The binder covers a varied surface on a DUF4373 domain-containing protein from Bacteroides fragilis: an exposed strand edge, a hydrophobic patch where that strand meets nearby helices, and a loop near the C-terminus. All structures and outcomes here are model predictions, untested by experiment.

Target: MAIPYGGINYFPVGVNFMEENAMEVIEAKYGIKSPAIVLKLLCKIYKEGYFIRWDEEQCLIFANKAGREVQAAEVQGIIEILFIKGILDRDSYLENGILTSANIQKVWVEATKRRKRAVGTPLPDGENGKGKQKTGQCIHTTGN

Starting minibinder, 79 residues: NSAEAAEAAKNLTVYLRLPGDNFGTGTLTIFAEEDLTDAQIDAIISFLRSLARILKALGSKNYDYVKSLIEELERRRAQ

Backbone model:
Amino acid sequence: MAIPYGGINYFPVGVNFMEENAMEVIEAKYGIKSPAIVLKLLCKIYKEGYFIRWDEEQCLIFANKAGREVQAAEVQGIIEILFIKGILDRDSYLENGILTSANIQKVWVEATKRRKRAVGTPLPDGENGKGKQKTGQCIHTTGN
Amino acid sequence: NSAEAAEAAKNLTVYLRLPGDNFGTGTLTIFAEEDLTDAQIDAIISFLRSLARILKALGSKNYDYVKSLIEELERRRAQ
């Protein structure tokens, strides 16, 4: 009964994220800051693994931390659009009180698969993955 | 170069590493799996400018870090 290794440090985002249909609908209804609220929600989910528990209290806590003038009703309305567009799985929420999706689970599985291989086959330049990360670029700024 | 950047962006994925549960303090890192073309760099800059605009509106401390990333990409682009 091992506690699962939890979240992942990186998750994929298409560079056209802000122009996706769901994000355009969300921004039109809830304003310019709404796509970043979605990104913060994804950060929270992936930090915890591949799902988070969600109810009214969690929504209030999340909205309070999300940024200036973010309301819980706004967050829940955004989540409803994510359900309608299939970005989050409504049945998981209704049945189990969690936020997740098949795509989120697929991303998590792929990321944790790389962790297992890194132990058995040392990667020359990888920090979280294979030693053959020569095809990747990391652009990094440091703060604090 | 807007049309070229839009075409380059169709399948371009970046990996975000955000500190904690929010866009607060810490490191914002973008990782790409392959060497980037100029068009791909322009597409990433466009995405980061949109993100920076939103982070500023939210009052997020990550605004400065995203701004620094844009400047770094612009320097690489100019080389």
């Amino acid at each position: 009964m091992a506690i699962p290794y939890g979240g992942i440090n990186y998750f994929p985002v298409g560079v056209n994220f802000m122009e996706e249909n769901a994000m355009e609908v969300i921004e039109a209804k809830y304003g310019i800051k709404s796509p970043a609220i979605v990104l913060k929600l994804l950060c929270k989910i992936y930090k915890e693994g591949y799902f988070i528990r969600w109810d009214e209290e969690q929504c209030l806590i999340f909205a309070n931390k999300a940024g200036r003038e973010v309301q819980a009703a706004e967050v829940q309305g955004i989540i409803e659009i994510l359900f309608i567009k299939g970005i989050l799985d409504r049945d998981s929420y209704l049945e189990n009180g969690i936020l997740t999706s098949a795509n989120i689970q697929k991303v998590w599985v792929e990321a944790t698969k790389r962790r297992k291989r890194a132990v058995g086959t040392p990667l020359p330049d990888g920090e979280n993955g294979k030693g053959k990360q020569k095809t990747g670029q990391c652009i990094h700024t440091t703060g604090n | 170069n807007s049309a070229e950047a839009a075409e380059a962006a169709k399948n371009l994925t970046v990996y975000l590493r955000l500190p904690g549960d929010n866009f607060g303090t810490g490191t914002l890192t973008i990782f790409a799996e392959e060497d980037l073309t100029d068009a791909q760099i322009d597409a990433i800059i466009s995405f980061l400018r949109s993100l920076a605009r939103i982070l500023k509106a939210l009052g997020s401390k990550n605004y400065d870090y995203v701004k620094s990333l844009i400047e770094e990409l612009e320097r690489r682009r100019a080389q």

The binder's first strand pairs with the target's backbone at Phe11, Val13 and Val15. Its second helix lies across target Met18, while its second strand and third helix meet the target loop around Ile139. Each trial mutates the best design so far, called the reference.

Trial 1, F31I, ranks about level with the reference. On the binder's second strand, Phe31 rests against target Cys138, whereas isoleucine touches Tyr10, Gln133 and Lys134. The exchange appears even, and Phe31 stays.

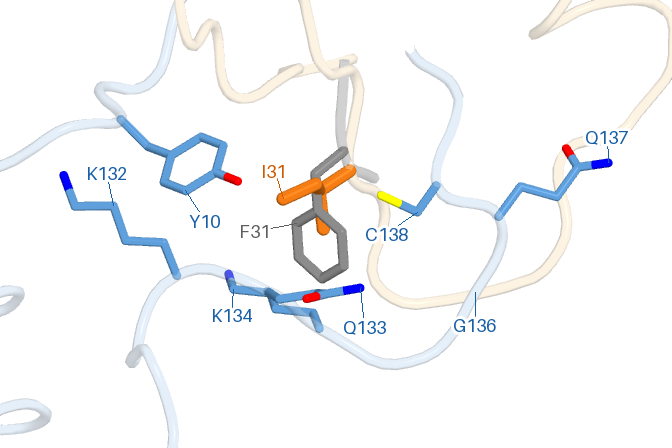
F31I near target Tyr10, Gln133, Lys134 and Cys138, with the old side chain gray, the new one orange and target residues blue. Each close-up shows one of several predicted models, with close polar atoms joined by dashes; the text goes by what most predictions agree on, which may be fewer bonds.

Trial 2, L16S+E33P, ranks far worse, with no reliable placement on the target. Leu16, on the binder's first strand, normally nestles against target Phe11, Val13 and Leu39, while binder loop residue Glu33 only grazes target Gly136. Small, polar serine probably leaves the hydrophobic patch unfilled, though proline could also distort the loop.

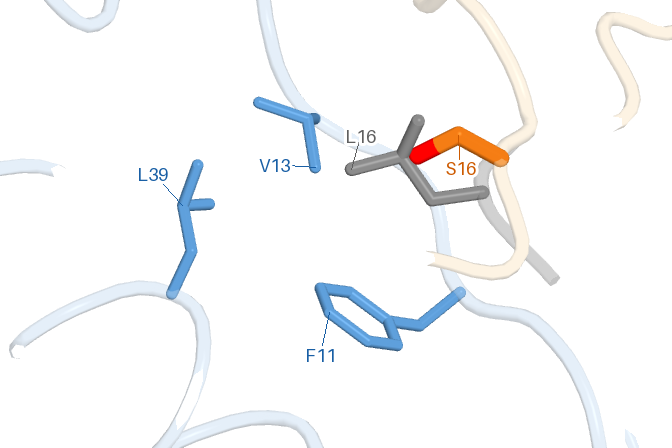
L16S beside target Phe11, Val13 and Leu39.

In trial 3, L16F+E33D leaves the ranking essentially unchanged. Phenylalanine keeps leucine's hydrophobic partners and its backbone hydrogen bond to target Phe11, while Asp33 makes no lasting target contact. Position 16 seems to have room for a larger nonpolar group, but neither mutation is kept.

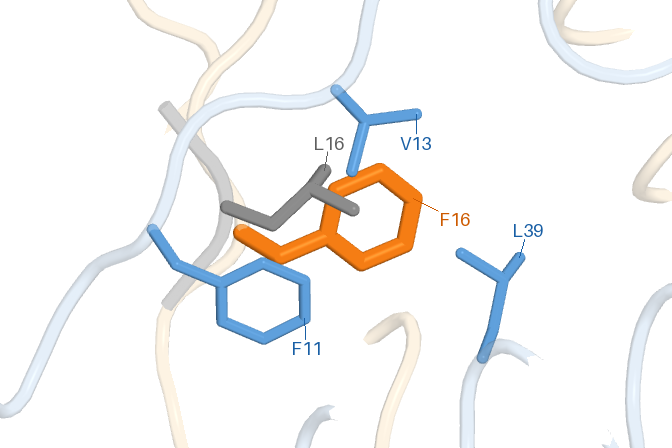
L16F with target Phe11, Val13 and Leu39.

Trial 4, F47Y, is predicted to impair binding severely. Phe47, on the binder's second helix, sits against target Val13, Val15 and Met18, and the variant has no dependable pose. Tyrosine adds only a hydroxyl, which suggests that this greasy site cannot accommodate a polar tip.

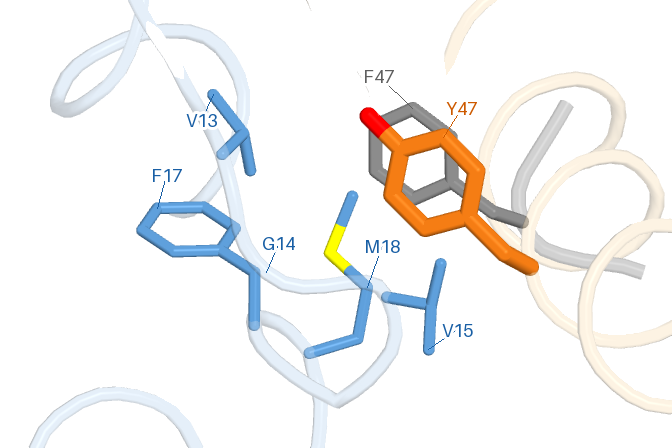
F47Y among target Val13, Val15, Phe17 and Met18.

Trial 5, E33Y, is expected to make little difference. The binder loop loses its glancing touch on target Gly136, and the ring finds no stable partner. Contacts shift elsewhere, including a new salt bridge from binder Asp21 to target Lys65, but the reference stands.

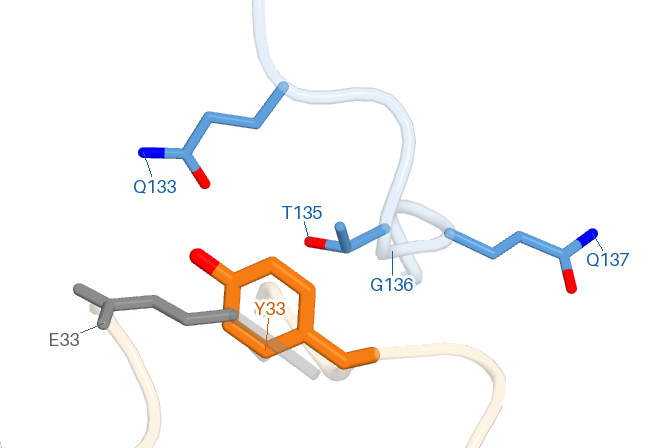
E33Y near target Thr135, Gly136 and Gln137, with the old binder overlaid on the new pose.

With L16R+F31Y, trial 6 ranks far worse and cannot be placed with confidence. Arginine brings a charge to the position facing target Phe11, Val13 and Leu39, a likely mismatch. The tyrosine, replacing the ring against target Cys138, may contribute too.

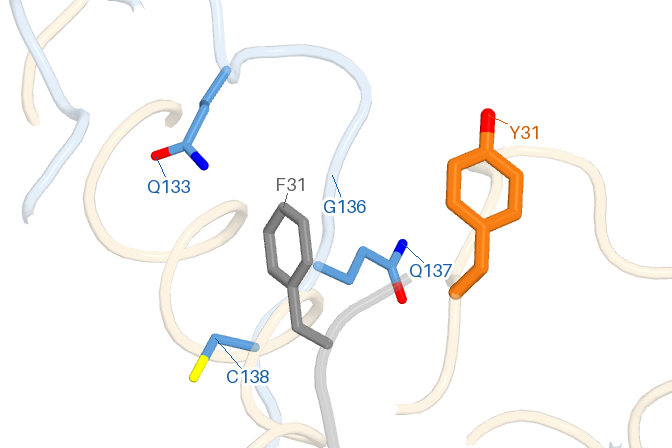
F31Y near target Gln137 and Cys138, with the variant overlaid on the earlier design's pose.

Trial 7, L16K+G20Q, is expected to hurt badly, and no trustworthy pose emerges. Lysine likewise offers a charge to the hydrophobic patch. Binder Gly20 only brushes target Lys47, but its loop may need glycine's flexibility, so the blame cannot be assigned.

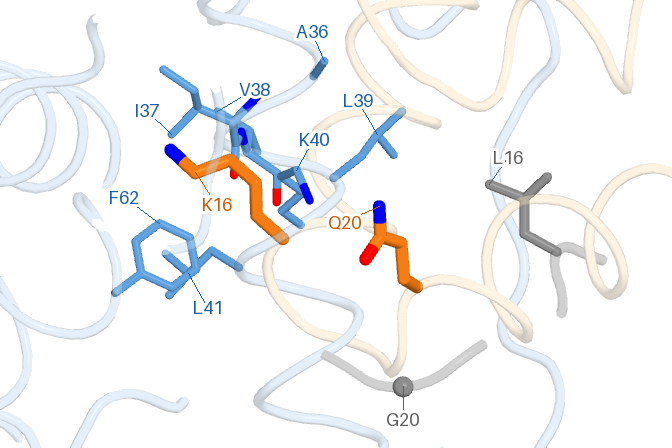
L16K+G20Q near target Ala36, Leu39 and Lys40, with the variant overlaid on the earlier design's pose.

Trial 8, T29D, ranks far better and becomes the reference. Thr29, on the binder's second strand, touches target Tyr10 and hydrogen-bonds to His140. Aspartate lies against both and hydrogen-bonds to both. Its carboxylate is a good acceptor, and plausibly ties these distant parts of the target chain together.

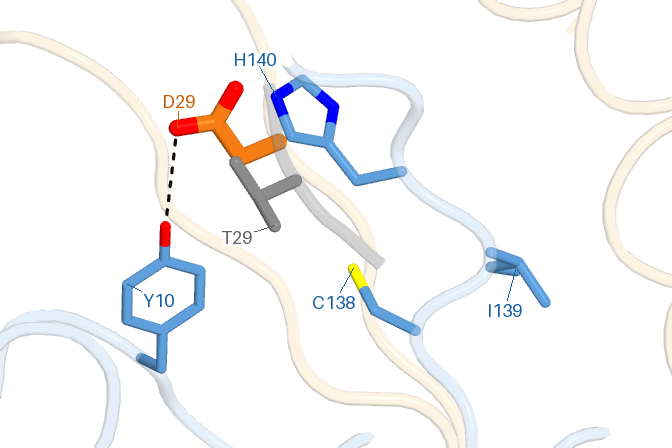
T29D with target Tyr10, Cys138, Ile139 and His140.

In trial 9, Y15K+F47R is predicted to impair binding greatly, leaving no convincing pose. The binder gives up the Tyr15 ring against target Tyr10 and Pro12, and the Phe47 ring against target Val13, Val15 and Met18. Given F47Y, arginine is a strong suspect, although neither mutation is tested alone.

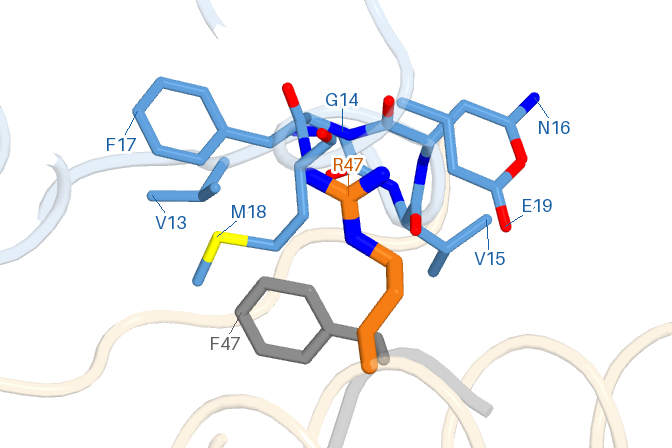
F47R near target Val13, Val15 and Met18, with the variant overlaid on the earlier design's pose.

Trial 10, L16M+G24E, is expected to help, and both mutations carry forward. Flexible, nonpolar methionine preserves leucine's contacts. Binder loop position 24, previously without a steady partner, now forms a salt bridge with target Arg68. Binder Asn22 also gains a hydrogen bond to the target's Lys65 backbone, as does binder Arg17 to target Tyr10. Either mutation, or both, could be responsible.

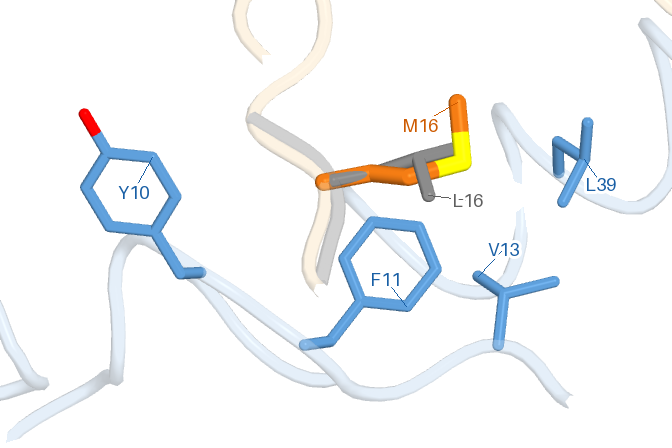
L16M beside target Tyr10, Phe11, Val13 and Leu39.

Trial 11, R17K+D29T, ranks far worse. Both binder positions still touch target Tyr10, but neither hydrogen-bonds to it. The pose shifts, and binder Met16 loses target Leu39. Since this undoes the large gain of trial 8, removing aspartate is the likelier cause.

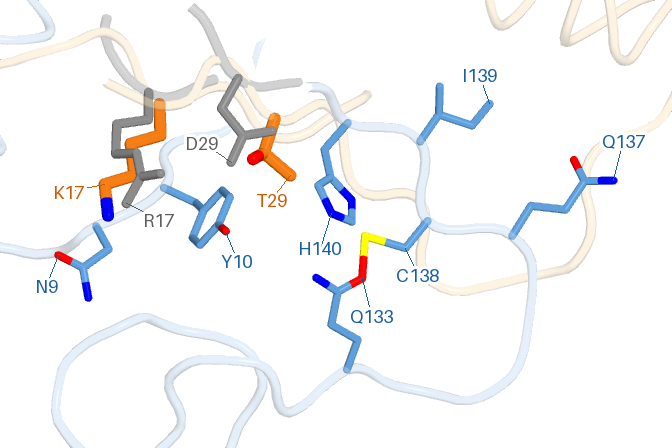
R17K+D29T with target Asn9, Tyr10 and His140.

Trial 12, L18A+L69I, is expected to hurt. On the binder's first strand, alanine contacts target Cys43, which Leu18 only skims. On the third helix, isoleucine keeps target Ile139 and adds His140. The cost may lie elsewhere: binder Met16 stops packing against target Phe11, and the hydrogen bonds from binder Arg17 and Asn22 disappear.

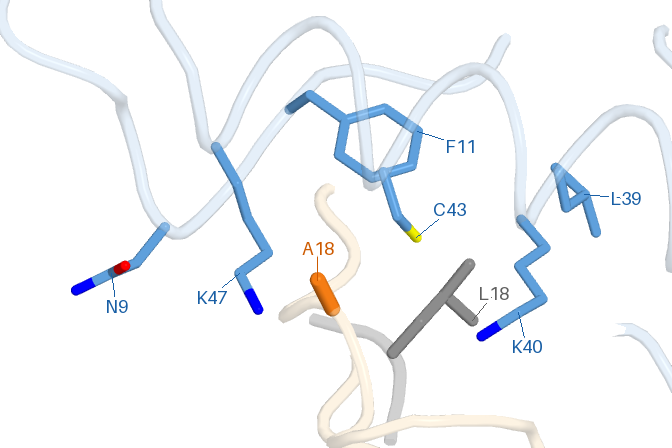
L18A near target Lys40, Cys43 and Lys47.

In trial 13, L73Y+R76E ranks much the same and is not kept. On the binder's third helix, Leu73 leans on target Ile139 and Arg76 lightly touches Ile139 and His140. Neither replacement holds a steady contact, so this end of the helix seems to contribute little.

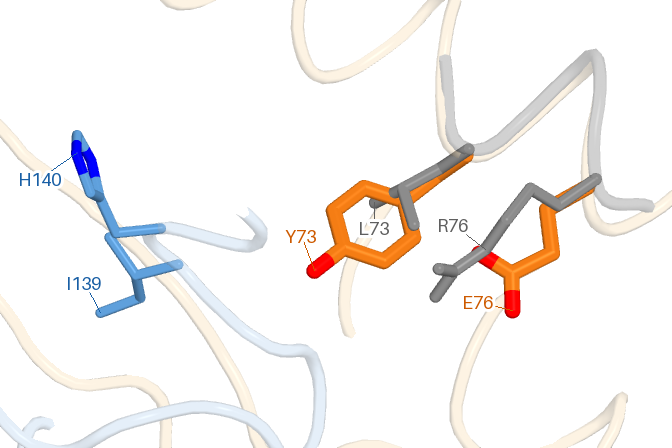
L73Y+R76E beside target Ile139 and His140.

Trial 14, R17K alone, has little predicted effect on binding. Lysine still lies along target Asn9 and Tyr10 but lacks arginine's hydrogen bond to Tyr10. That bond looks dispensable while binder Asp29 is present, which points further to D29T in trial 11. The reference keeps Arg17.

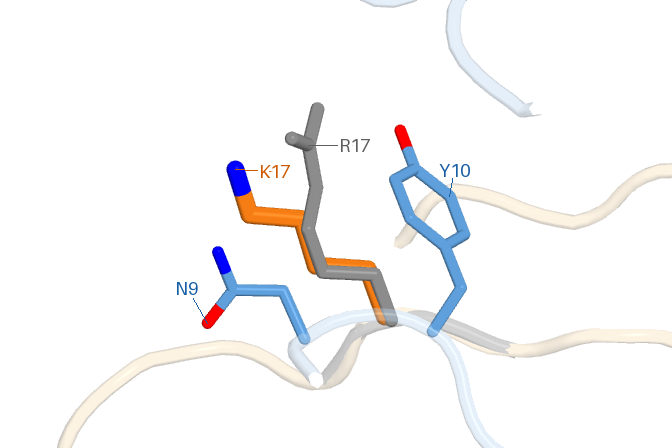
R17K with target Asn9 and Tyr10.

Trial 15, A9L+L69F, is expected neither to help nor to hurt. Position 9, on the binder's first helix, only grazes target Val15 with either side chain. Binder positions 69 and 73 both lose contact with target Ile139, again suggesting a forgiving third helix. The reference is unchanged.

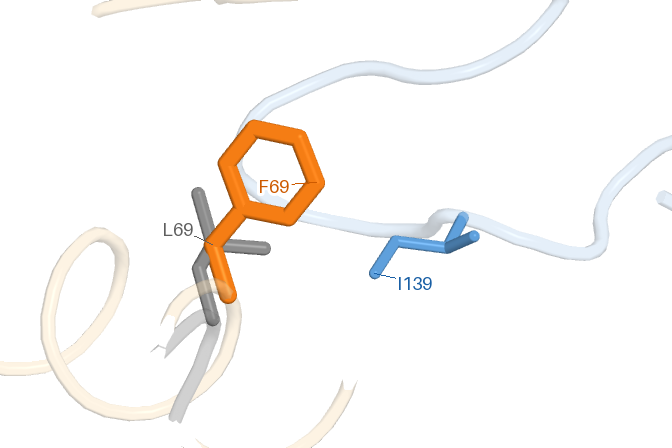
L69F beside target Ile139.

Trial 16, P19E+A39L, is predicted to improve binding and becomes the reference. On the binder's first strand, glutamate only brushes target Lys47, as proline does, and position 39 on its second helix has no steady target contact before or after. Elsewhere, binder Asp29 regains a lapsed hydrogen bond to target His140, and binder Glu34 reaches target Thr135. The mutated residues' own contacts do not explain the gain.

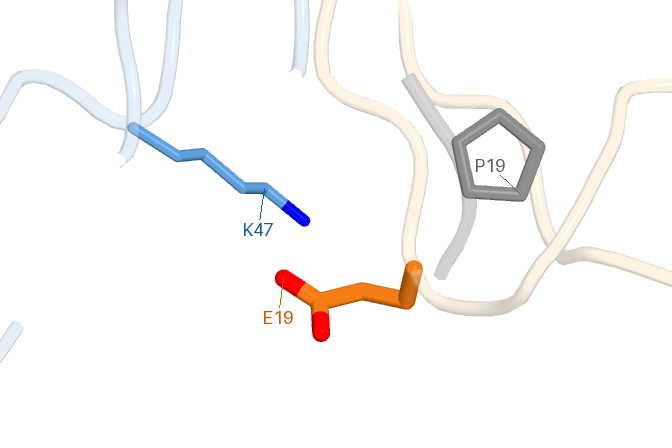
P19E near target Lys47.

The best design overall carries L16M+P19E+G24E+T29D+A39L. It ranks far better than the start, and its interface is predicted with confidence.

Final sequence: NSAEAAEAAKNLTVYMRLEGDNFETGTLDIFAEEDLTDLQIDAIISFLRSLARILKALGSKNYDYVKSLIEELERRRAQ

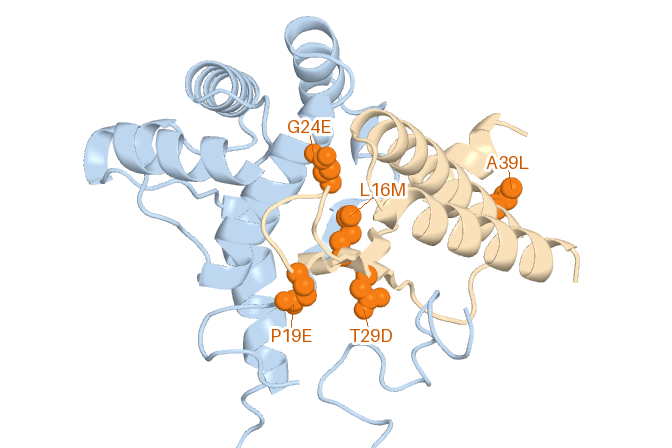
The final complex, with the target pale blue, the binder pale orange and side chains that differ from the start as orange spheres.

Against this target, the predictions favor a binder strand paired with the exposed edge and backed by nonpolar side chains. Binder position 16 suits leucine, phenylalanine or methionine against target Phe11, Val13 and Leu39. Every variant with a polar or charged residue there ranks far worse, though each carries a second mutation. Binder position 47 favors phenylalanine against target Val13, Val15 and Met18, where even an added hydroxyl is best avoided.

The clearest polar preference is aspartate at binder position 29, bridging target Tyr10 and His140. Glutamates at binder positions 24 and 19, near target Arg68 and Lys47, appear in better-ranked designs, but neither is shown to help on its own. Binder positions 33, 69, 73 and 76 accept some substitutions without gain, so the predictions favor securing the hydrophobic anchors and the aspartate bridge first.